Target, a TfoX N-terminal domain-containing protein from a Gammaproteobacteria bacterium: MTISPGHEQFVEYVVDLSQVIGPVYSKRMFGGHGIFLEGVMFGLVFNSTLYFKVDSDSRERYVSRGLDPFSYERKGKTTNLNYYQAPEEVLDDLNHERLE

Starting binder, a nanobody (VHH): QVQLVETGGGLVQAGGSLRLSCAASGNTSNIKGQGWFRQAPGKQRELVAAILLKVFEIYADSVKGRFTISRDNTKGSVYLQMNSLKPEDTAVYYCAAEQRLGRGQYERYWGRGTQVTVSS

Predicted starting complex, target first:
Amino acid sequence: MTISPGHEQFVEYVVDLSQVIGPVYSKRMFGGHGIFLEGVMFGLVFNSTLYFKVDSDSRERYVSRGLDPFSYERKGKTTNLNYYQAPEEVLDDLNHERLE
Amino acid sequence: QVQLVETGGGLVQAGGSLRLSCAASGNTSNIKGQGWFRQAPGKQRELVAAILLKVFEIYADSVKGRFTISRDNTKGSVYLQMNSLKPEDTAVYYCAAEQRLGRGQYERYWGRGTQVTVSS
């Protein structure tokens, strides 16, 4: 899978905006990029779409809005990760900042 | 260019609650990450909680389930609700904000801090 130039720029933007919590970095994975702090992945960017890691307390906020989990296929089976699509307003705000 | 002012600190007994507030003024455009840090005597400043992109909350393991970060979208103020306080939460709490100035360019601002003291 070829990662588009816009995807790479978006990943850099997400990393830049996350620095308030510490030395955030990215690594290629799952056909996109994982977003990490101190070895712990909290975000995922795939096909220029940002996903956030959820837990039992936060998952409902995403599910109730109809946001989908990130999934991938291996050996014909679909596996869902505990990462949900960022709300649309976050993505719009990020795209506006990226274009500037 | 951005000024951050913390309020709400004080002395409280273990098990009690405090609510910290952080007001931002000046040129506050393009602030996308905001958070709370704390520094106890003899220790390094550590992240307590942050809110990224106005919606995504991150907490230090030591405060999960006890502390809640929130944001007033109208004022851009950030809050930290601290419940079930413990003596080990005693520290100076600092508000932080990150302003993106351009691609790969950002600046971090800090408040002066507010003391939280939790007695046993």
């Amino acid at each position: 899978m070829t990662i588009s130039p816009g995807h790479e720029q978006f990943v850099e933007y997400v990393v830049d905006l996350s620095q308030v919590i510490g030395p955030v970095y990215s690594k290629r994975m799952f056909g996109g990029h994982g977003i990490f702090l101190e070895g712990v992945m909290f975000g995922l960017v795939f096909n220029s779409t940002l996903y956030f890691k959820v837990d039992s307390d936060s998952r409902e906020r995403y599910v109730s809005r109809g946001l989908d989990p990130f999934s991938y296929e291996r050996k014909g089976k679909t596996t869902n990760l505990n990462y949900y699509q960022a709300p649309e307003e976050v993505l719009d705000d990020l795209n506006h900042e990226r274009l500037e | 260019q951005v000024q951050l002012v913390e309020t709400g600190g004080g002395l409280v007994q273990a098990g009690g609650s405090l609510r910290l507030s952080c007001a931002a003024s000046g040129n506050t455009s393009n602030i996308k990450g905001q958070g709370w840090f704390r520094q106890a005597p003899g220790k390094q400043r550590e992240l307590v909680a942050a809110i990224l992109l106005k919606v995504f909350e991150i907490y230090a393991d030591s405060v999960k389930g006890r502390f809640t970060i929130s944001r007033d979208n109208t004022k851009g103020s950030v809050y930290l609700q601290m419940n079930s306080l413990k003596p080990e939460d005693t520290a100076v709490y600092y508000c932080a904000a990150e302003q993106r100035l351009g691609r790969g360019q950002y600046e971090r601002y800090w408040g002066r801090g507010t003391q939280v003291t939790v007695s046993s």

The site combines a helical stretch of the target, bearing L17, V20 and I21, with strand residues F42 and F52 and nearby V90. Acidic E12, D16, D93 and E97 border this hydrophobic surface. Numbering is sequential along each chain and follows no antibody scheme. Every structure and binding outcome here is computed, and none is measured. Each trial alters the baseline, the best design so far, and substitutions carry forward only when they improve on it.

Trial 1 is R100V in CDR3, where the arginine lies against target Y13 and L17 and forms a salt bridge with D16. Relative to the baseline, predicted binding persists unchanged. Valine keeps both packing contacts without the bridge, suggesting that this charge pair is dispensable.

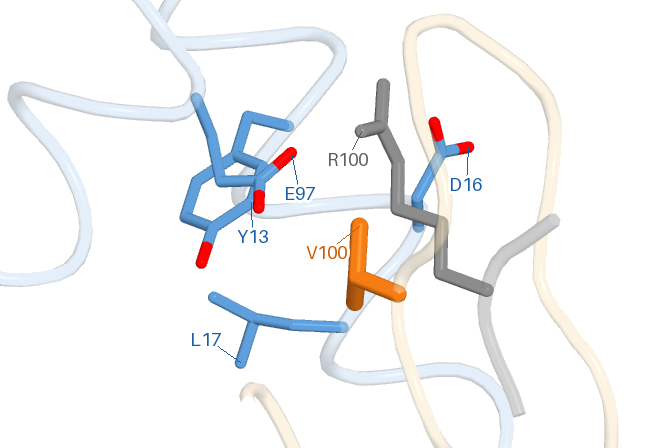
R100V near target Y13, D16, L17 and E97, with the old side chain gray, the new one orange and target residues blue. These views use one predicted model apiece and draw its polar contacts as dashes; the text goes by what most predictions agree on, which may be fewer bonds.

Trial 2 combines G33M in CDR1 with E98T in CDR3. G33 grazes target L17 and V20, while E98 packs against target Q19 and V20 and hydrogen-bonds to their backbone. With both introduced, the modelled complex is weaker. The pose shifts, and each new residue only brushes target I21. Lost hydrogen bonds or added bulk could be responsible.

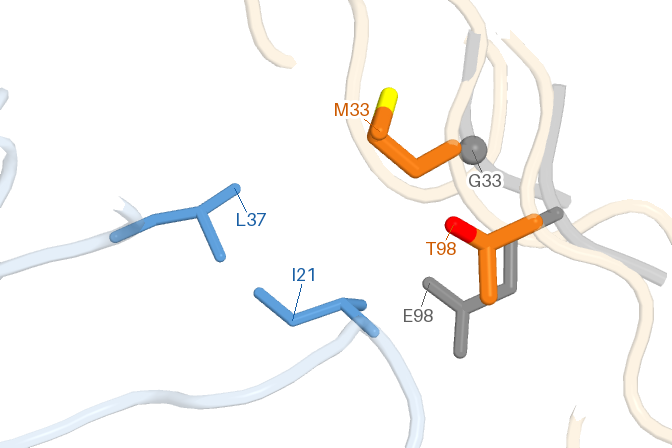
E98T and G33M near target I21 and L37, with the old binder superimposed on the new pose.

Trial 3 makes R103P and R108T in CDR3. R103 forms a salt bridge with target E12, and R108 contacts target V20 and the Q19 backbone. In a word, the prediction is neutral. Neither replacement holds a steady contact, but the binder shifts and its V55 reaches target F52 and R61, which may compensate.

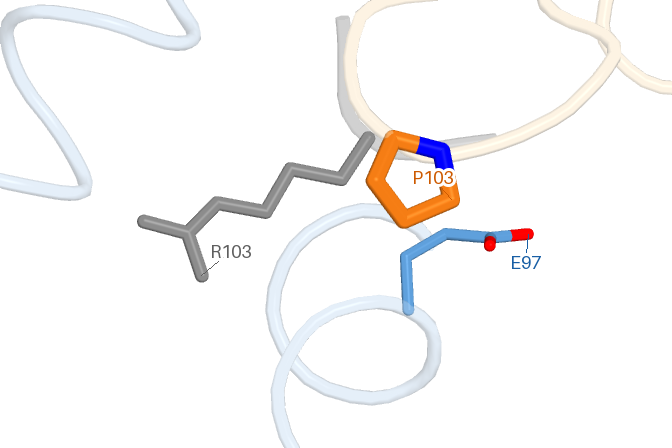
R103P with target E97, the old binder overlaid on the new pose.

Trial 4 is K32V with G33L in CDR1. K32 meets target L17 and forms salt bridges with D93 and E97, while G33 has only glancing contacts. Versus the baseline, the pair is predicted to bind equally well. V32 loses the lysine's contacts, and L33 rests on target V20, so new packing may offset the missing bridges.

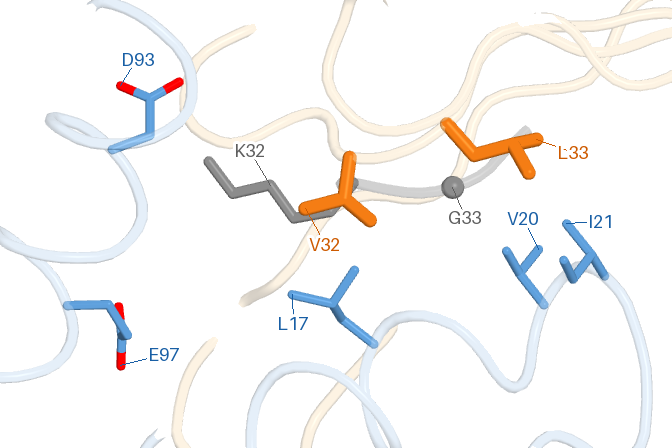
K32V and G33L among target L17, V20, I21, D93 and E97.

Trial 5, E98D, shortens the side chain that bonds to the backbone of target Q19 and V20. Benchmarked against the baseline, it ranks lower for predicted binding. No reliable pose emerges. Since aspartate keeps the charge, the likely cost is reach or geometry.

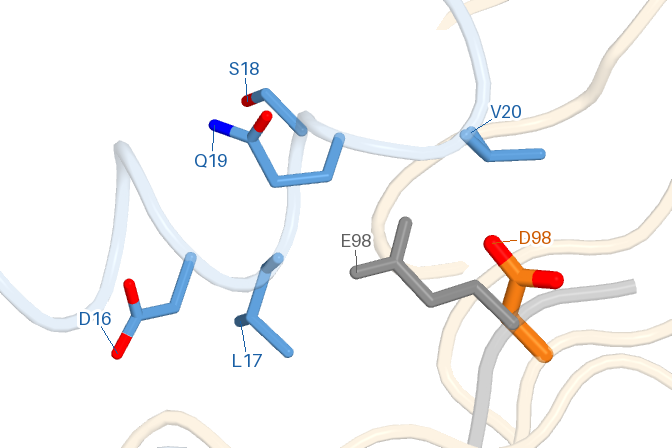
E98D beside target residues D16 through V20.

Trial 6 is I58V in CDR2, trimming a residue that sits against target I21 and F42. By the model's reckoning, the variant is as good a binder as the baseline. Valine makes no lasting contact, so the isoleucine's packing seems to contribute little.

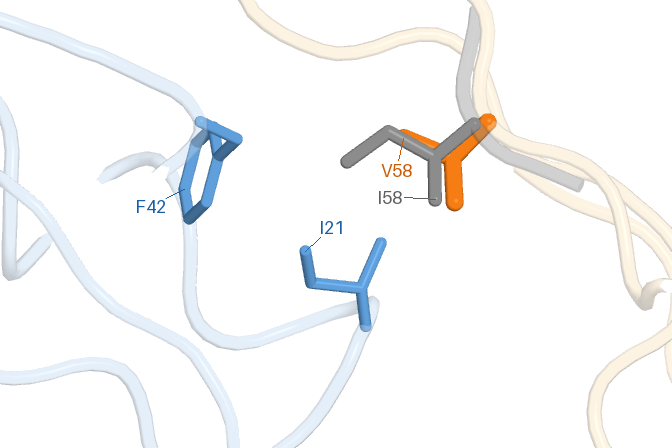
I58V with target I21 and F42.

Trial 7 pairs F56I in CDR2 with R108E. F56 lies against target F42 and F52, and R108 bonds to the target Q19 backbone. Predicted binding deteriorates sharply. The binder cannot be placed with confidence. Lost aromatic packing and a new negative charge near an acidic surface are both plausible causes.

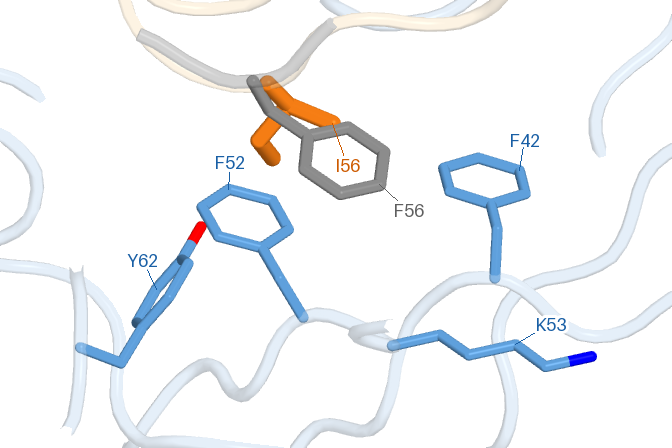
F56I overlaid on the earlier pose, with target F42, F52, K53 and Y62.

Trial 8 brings G33K and, in CDR2, L52R. G33 skims target L17 and V20, and L52 contacts target S18, I21 and F42. When these are introduced, the computed complex is weaker. Its pose is uncertain, but burying long, charged side chains against a largely hydrophobic surface is probably costly.

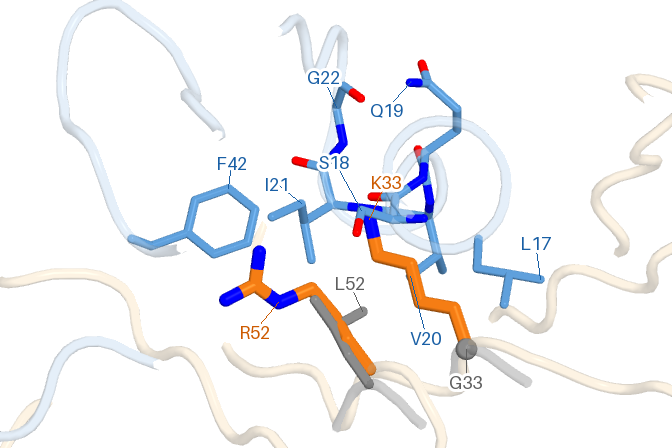
L52R and G33K overlaid on the earlier pose, with target L17 through G22 and F42.

Trial 9 is K54R, at a CDR2 position with no steady target contact. In a word, the predicted result is better, and R54 joins the baseline. Arginine just reaches target D93, while binder K32, V55 and E98 gain packing against target D93, F52 and L17, respectively. So light a direct contact explains little, and the benefit may come from these surrounding adjustments.

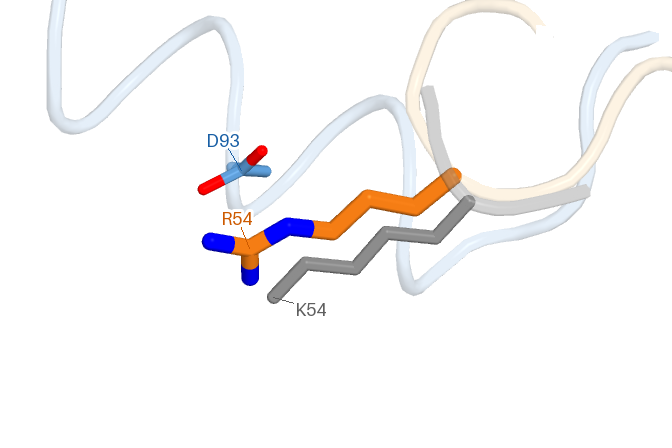
K54R beside target D93.

Trial 10 combines F56L and E98L. F56 rests on target F42 and F52, while E98 contacts target L17, Q19 and V20, with its backbone hydrogen bonds intact. Versus the baseline, the pair is predicted to bind far worse. There is no trustworthy pose. In these surroundings, the leucines apparently cannot replace what the ring and carboxylate supply.

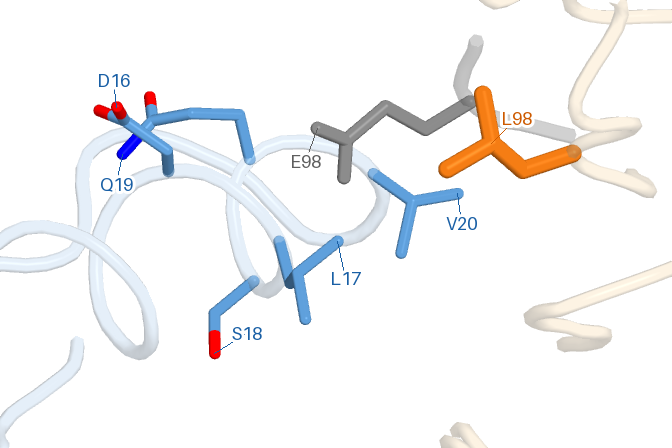
E98L alongside target D16 through V20.

Trial 11 is F56Y with G102S in CDR3. F56 contacts target F42 and F52, and G102 grazes target D16. Against the baseline, the variant ranks equally for predicted binding. Tyrosine keeps the aromatic contacts and adds packing and a backbone hydrogen bond at target K53, while serine still only grazes D16. The hydroxyls seem to fit without net benefit.

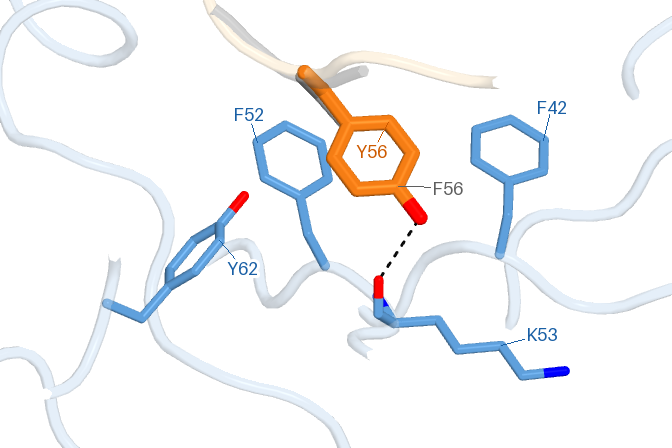
F56Y among target F42, F52, K53 and Y62.

Trial 12 joins F56L to R103Y, replacing the ring against target F42 and F52 and the arginine paired with target E12. By the model's reckoning, this is a far weaker binder. Its pose is unresolved. Since R103 was replaced without net cost in trial 3, suspicion falls on F56L in this background, though it is not isolated.

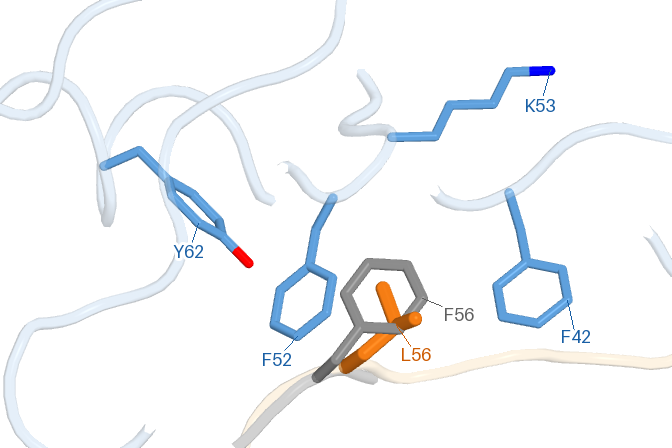
F56L with target F42, F52, K53 and Y62.

Trial 13 is E98W, at the glutamate facing target L17, Q19 and V20. Relative to the baseline, predicted binding deteriorates greatly. No dependable pose results. Tryptophan cannot reproduce the carboxylate's hydrogen bonds and is probably too bulky to sit against this helix.

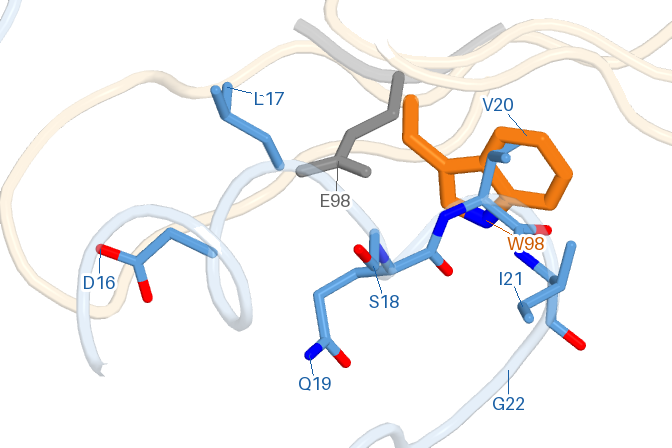
E98W superimposed on the earlier pose, with target D16 through G22.

Trial 14 makes L53S and F56M in CDR2. L53 nestles against target L17, F52 and V90, and F56 against target F42 and F52. With both introduced, the modelled complex is much weaker. The placement is uncertain, but shrinking a hydrophobic residue to a polar one while removing a nearby ring likely erodes the loop's packing.

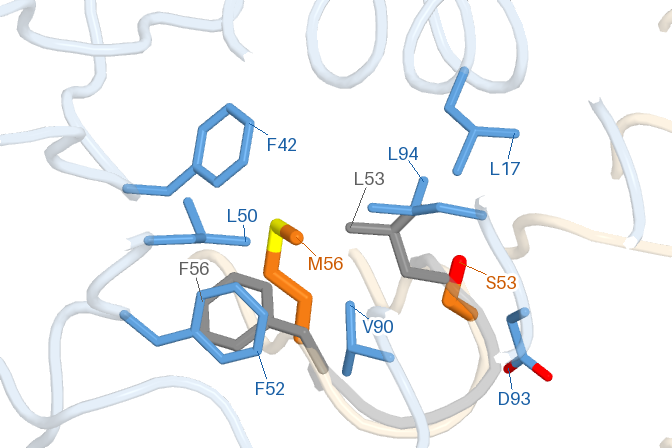
F56M and L53S with target residues including L17, F42, F52 and V90.

Trial 15 pairs G33S with I58M. In this baseline both positions make only faint contacts, G33 with target L17 and V20, and I58 with target I21 and F42. The prediction, in a word, is better, and both substitutions carry forward. Serine hydrogen-bonds to the target L17 backbone, methionine packs against target I21, and binder R100 gains a salt bridge with target E97. A small polar group and a longer, flexible side chain may each close a gap, though their contributions cannot be separated.

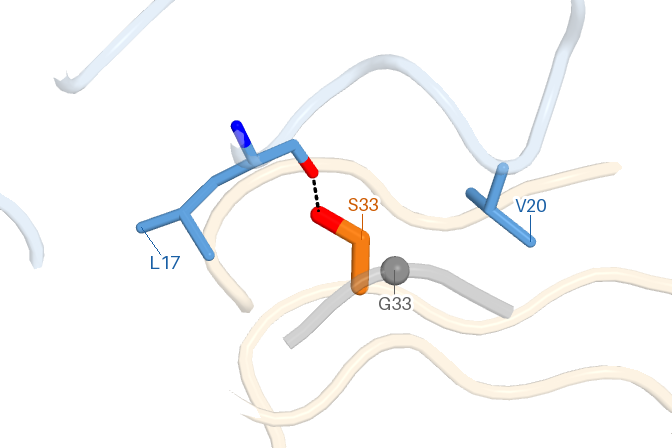
G33S beside target L17 and V20.

Trial 16 applies F56L and E98L to this baseline, where F56 contacts target F42 and F52 and E98 still bonds to the target Q19 and V20 backbone. The pair is predicted to bind better and is kept. L56 meets target F52, A86 and V90, and L98 lies against target L17, Q19 and V20. These same substitutions fared far worse in trial 10, and only S33 and M58 distinguish the backgrounds. One or both may seat the binder so that leucine packing can pay off, perhaps with serine taking over as a backbone anchor.

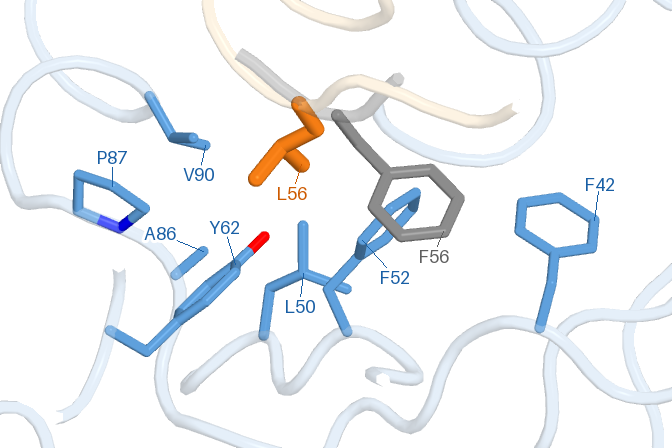
F56L with target residues including F42, F52, A86 and V90.

Trial 17 is G104L in CDR3, where the glycine backbone hydrogen-bonds to target D16. Benchmarked against the baseline, it ranks far lower for predicted binding. Leucine contacts target E12, the D16 bond disappears, and CDR2 packing rearranges. Glycine probably permits a loop shape or close approach that leucine does not.

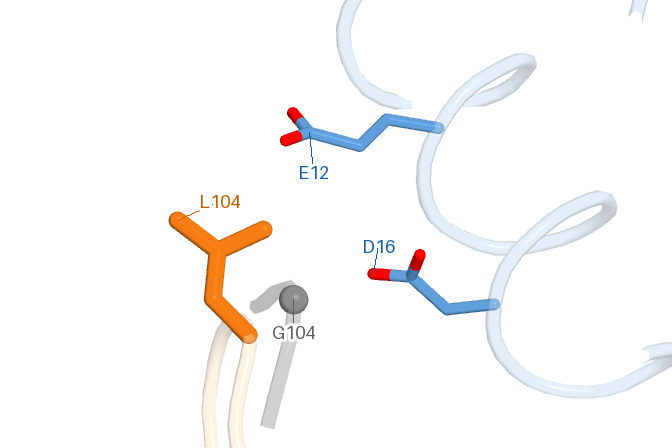
G104L near target E12 and D16, with the old binder overlaid on the new pose.

Trial 18 combines S29T in CDR1 with R108Y. S29 has no stable contact, while R108 touches target V20 and bonds to the Q19 and V20 backbone. By the model's reckoning, the variant is a far weaker binder. T29 stays unengaged, Y108 packs against target Q19 and V20 without the hydrogen bonds, and the pose shifts. R108 was replaceable in trial 3, so its bonds may matter more once those of E98 are gone, although neither substitution is tested alone.

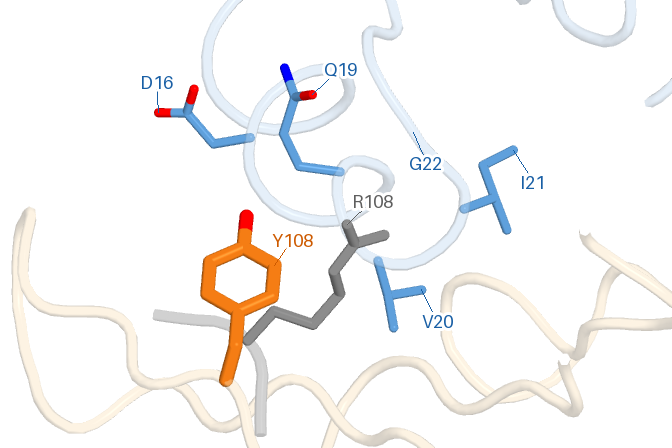
R108Y among target D16, Q19, V20, I21 and G22.

The best design overall comes from trial 16 and carries G33S, K54R, F56L, I58M and E98L: QVQLVETGGGLVQAGGSLRLSCAASGNTSNIKSQGWFRQAPGKQRELVAAILLRVLEMYADSVKGRFTISRDNTKGSVYLQMNSLKPEDTAVYYCAALQRLGRGQYERYWGRGTQVTVSS

Its predicted binding is far better than that of the starting nanobody, and its interface is modelled with confidence.

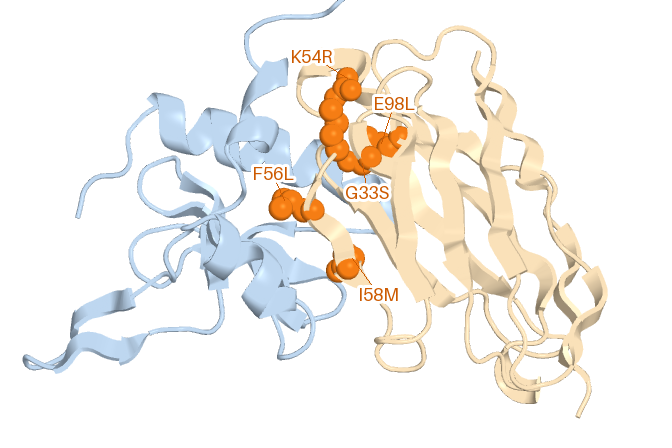
The whole final complex, with the target pale blue, the binder pale orange and side chains that differ from the start as orange spheres.

Against this target, the predictions favor a hydrophobic center held by polar anchors. Binder L52, L53, L56, M58 and L98 cover the surface formed by target L17, V20, I21, F42, F52 and V90. A small hydroxyl at binder position 33 and arginine at 108 bond to the target helix backbone, while glycine at 104 lets the loop bond to target D16. At the acidic edge, the predictions favor arginine at 54, which ends up paired with target D93, whereas the salt bridges of binder K32, R100 and R103 appear replaceable in the starting design.

The predictions argue against tryptophan or aspartate at binder position 98 and leucine at 104. With less certainty, because they come from paired substitutions, they also disfavor positive charges at 33 and 52, serine at 53, isoleucine or methionine at 56, and glutamate or tyrosine at 108. The choice at 56 and 98 depends on context: an aromatic ring and glutamate are favored alongside G33 and I58, and the two leucines are favored once S33 and M58 are in place.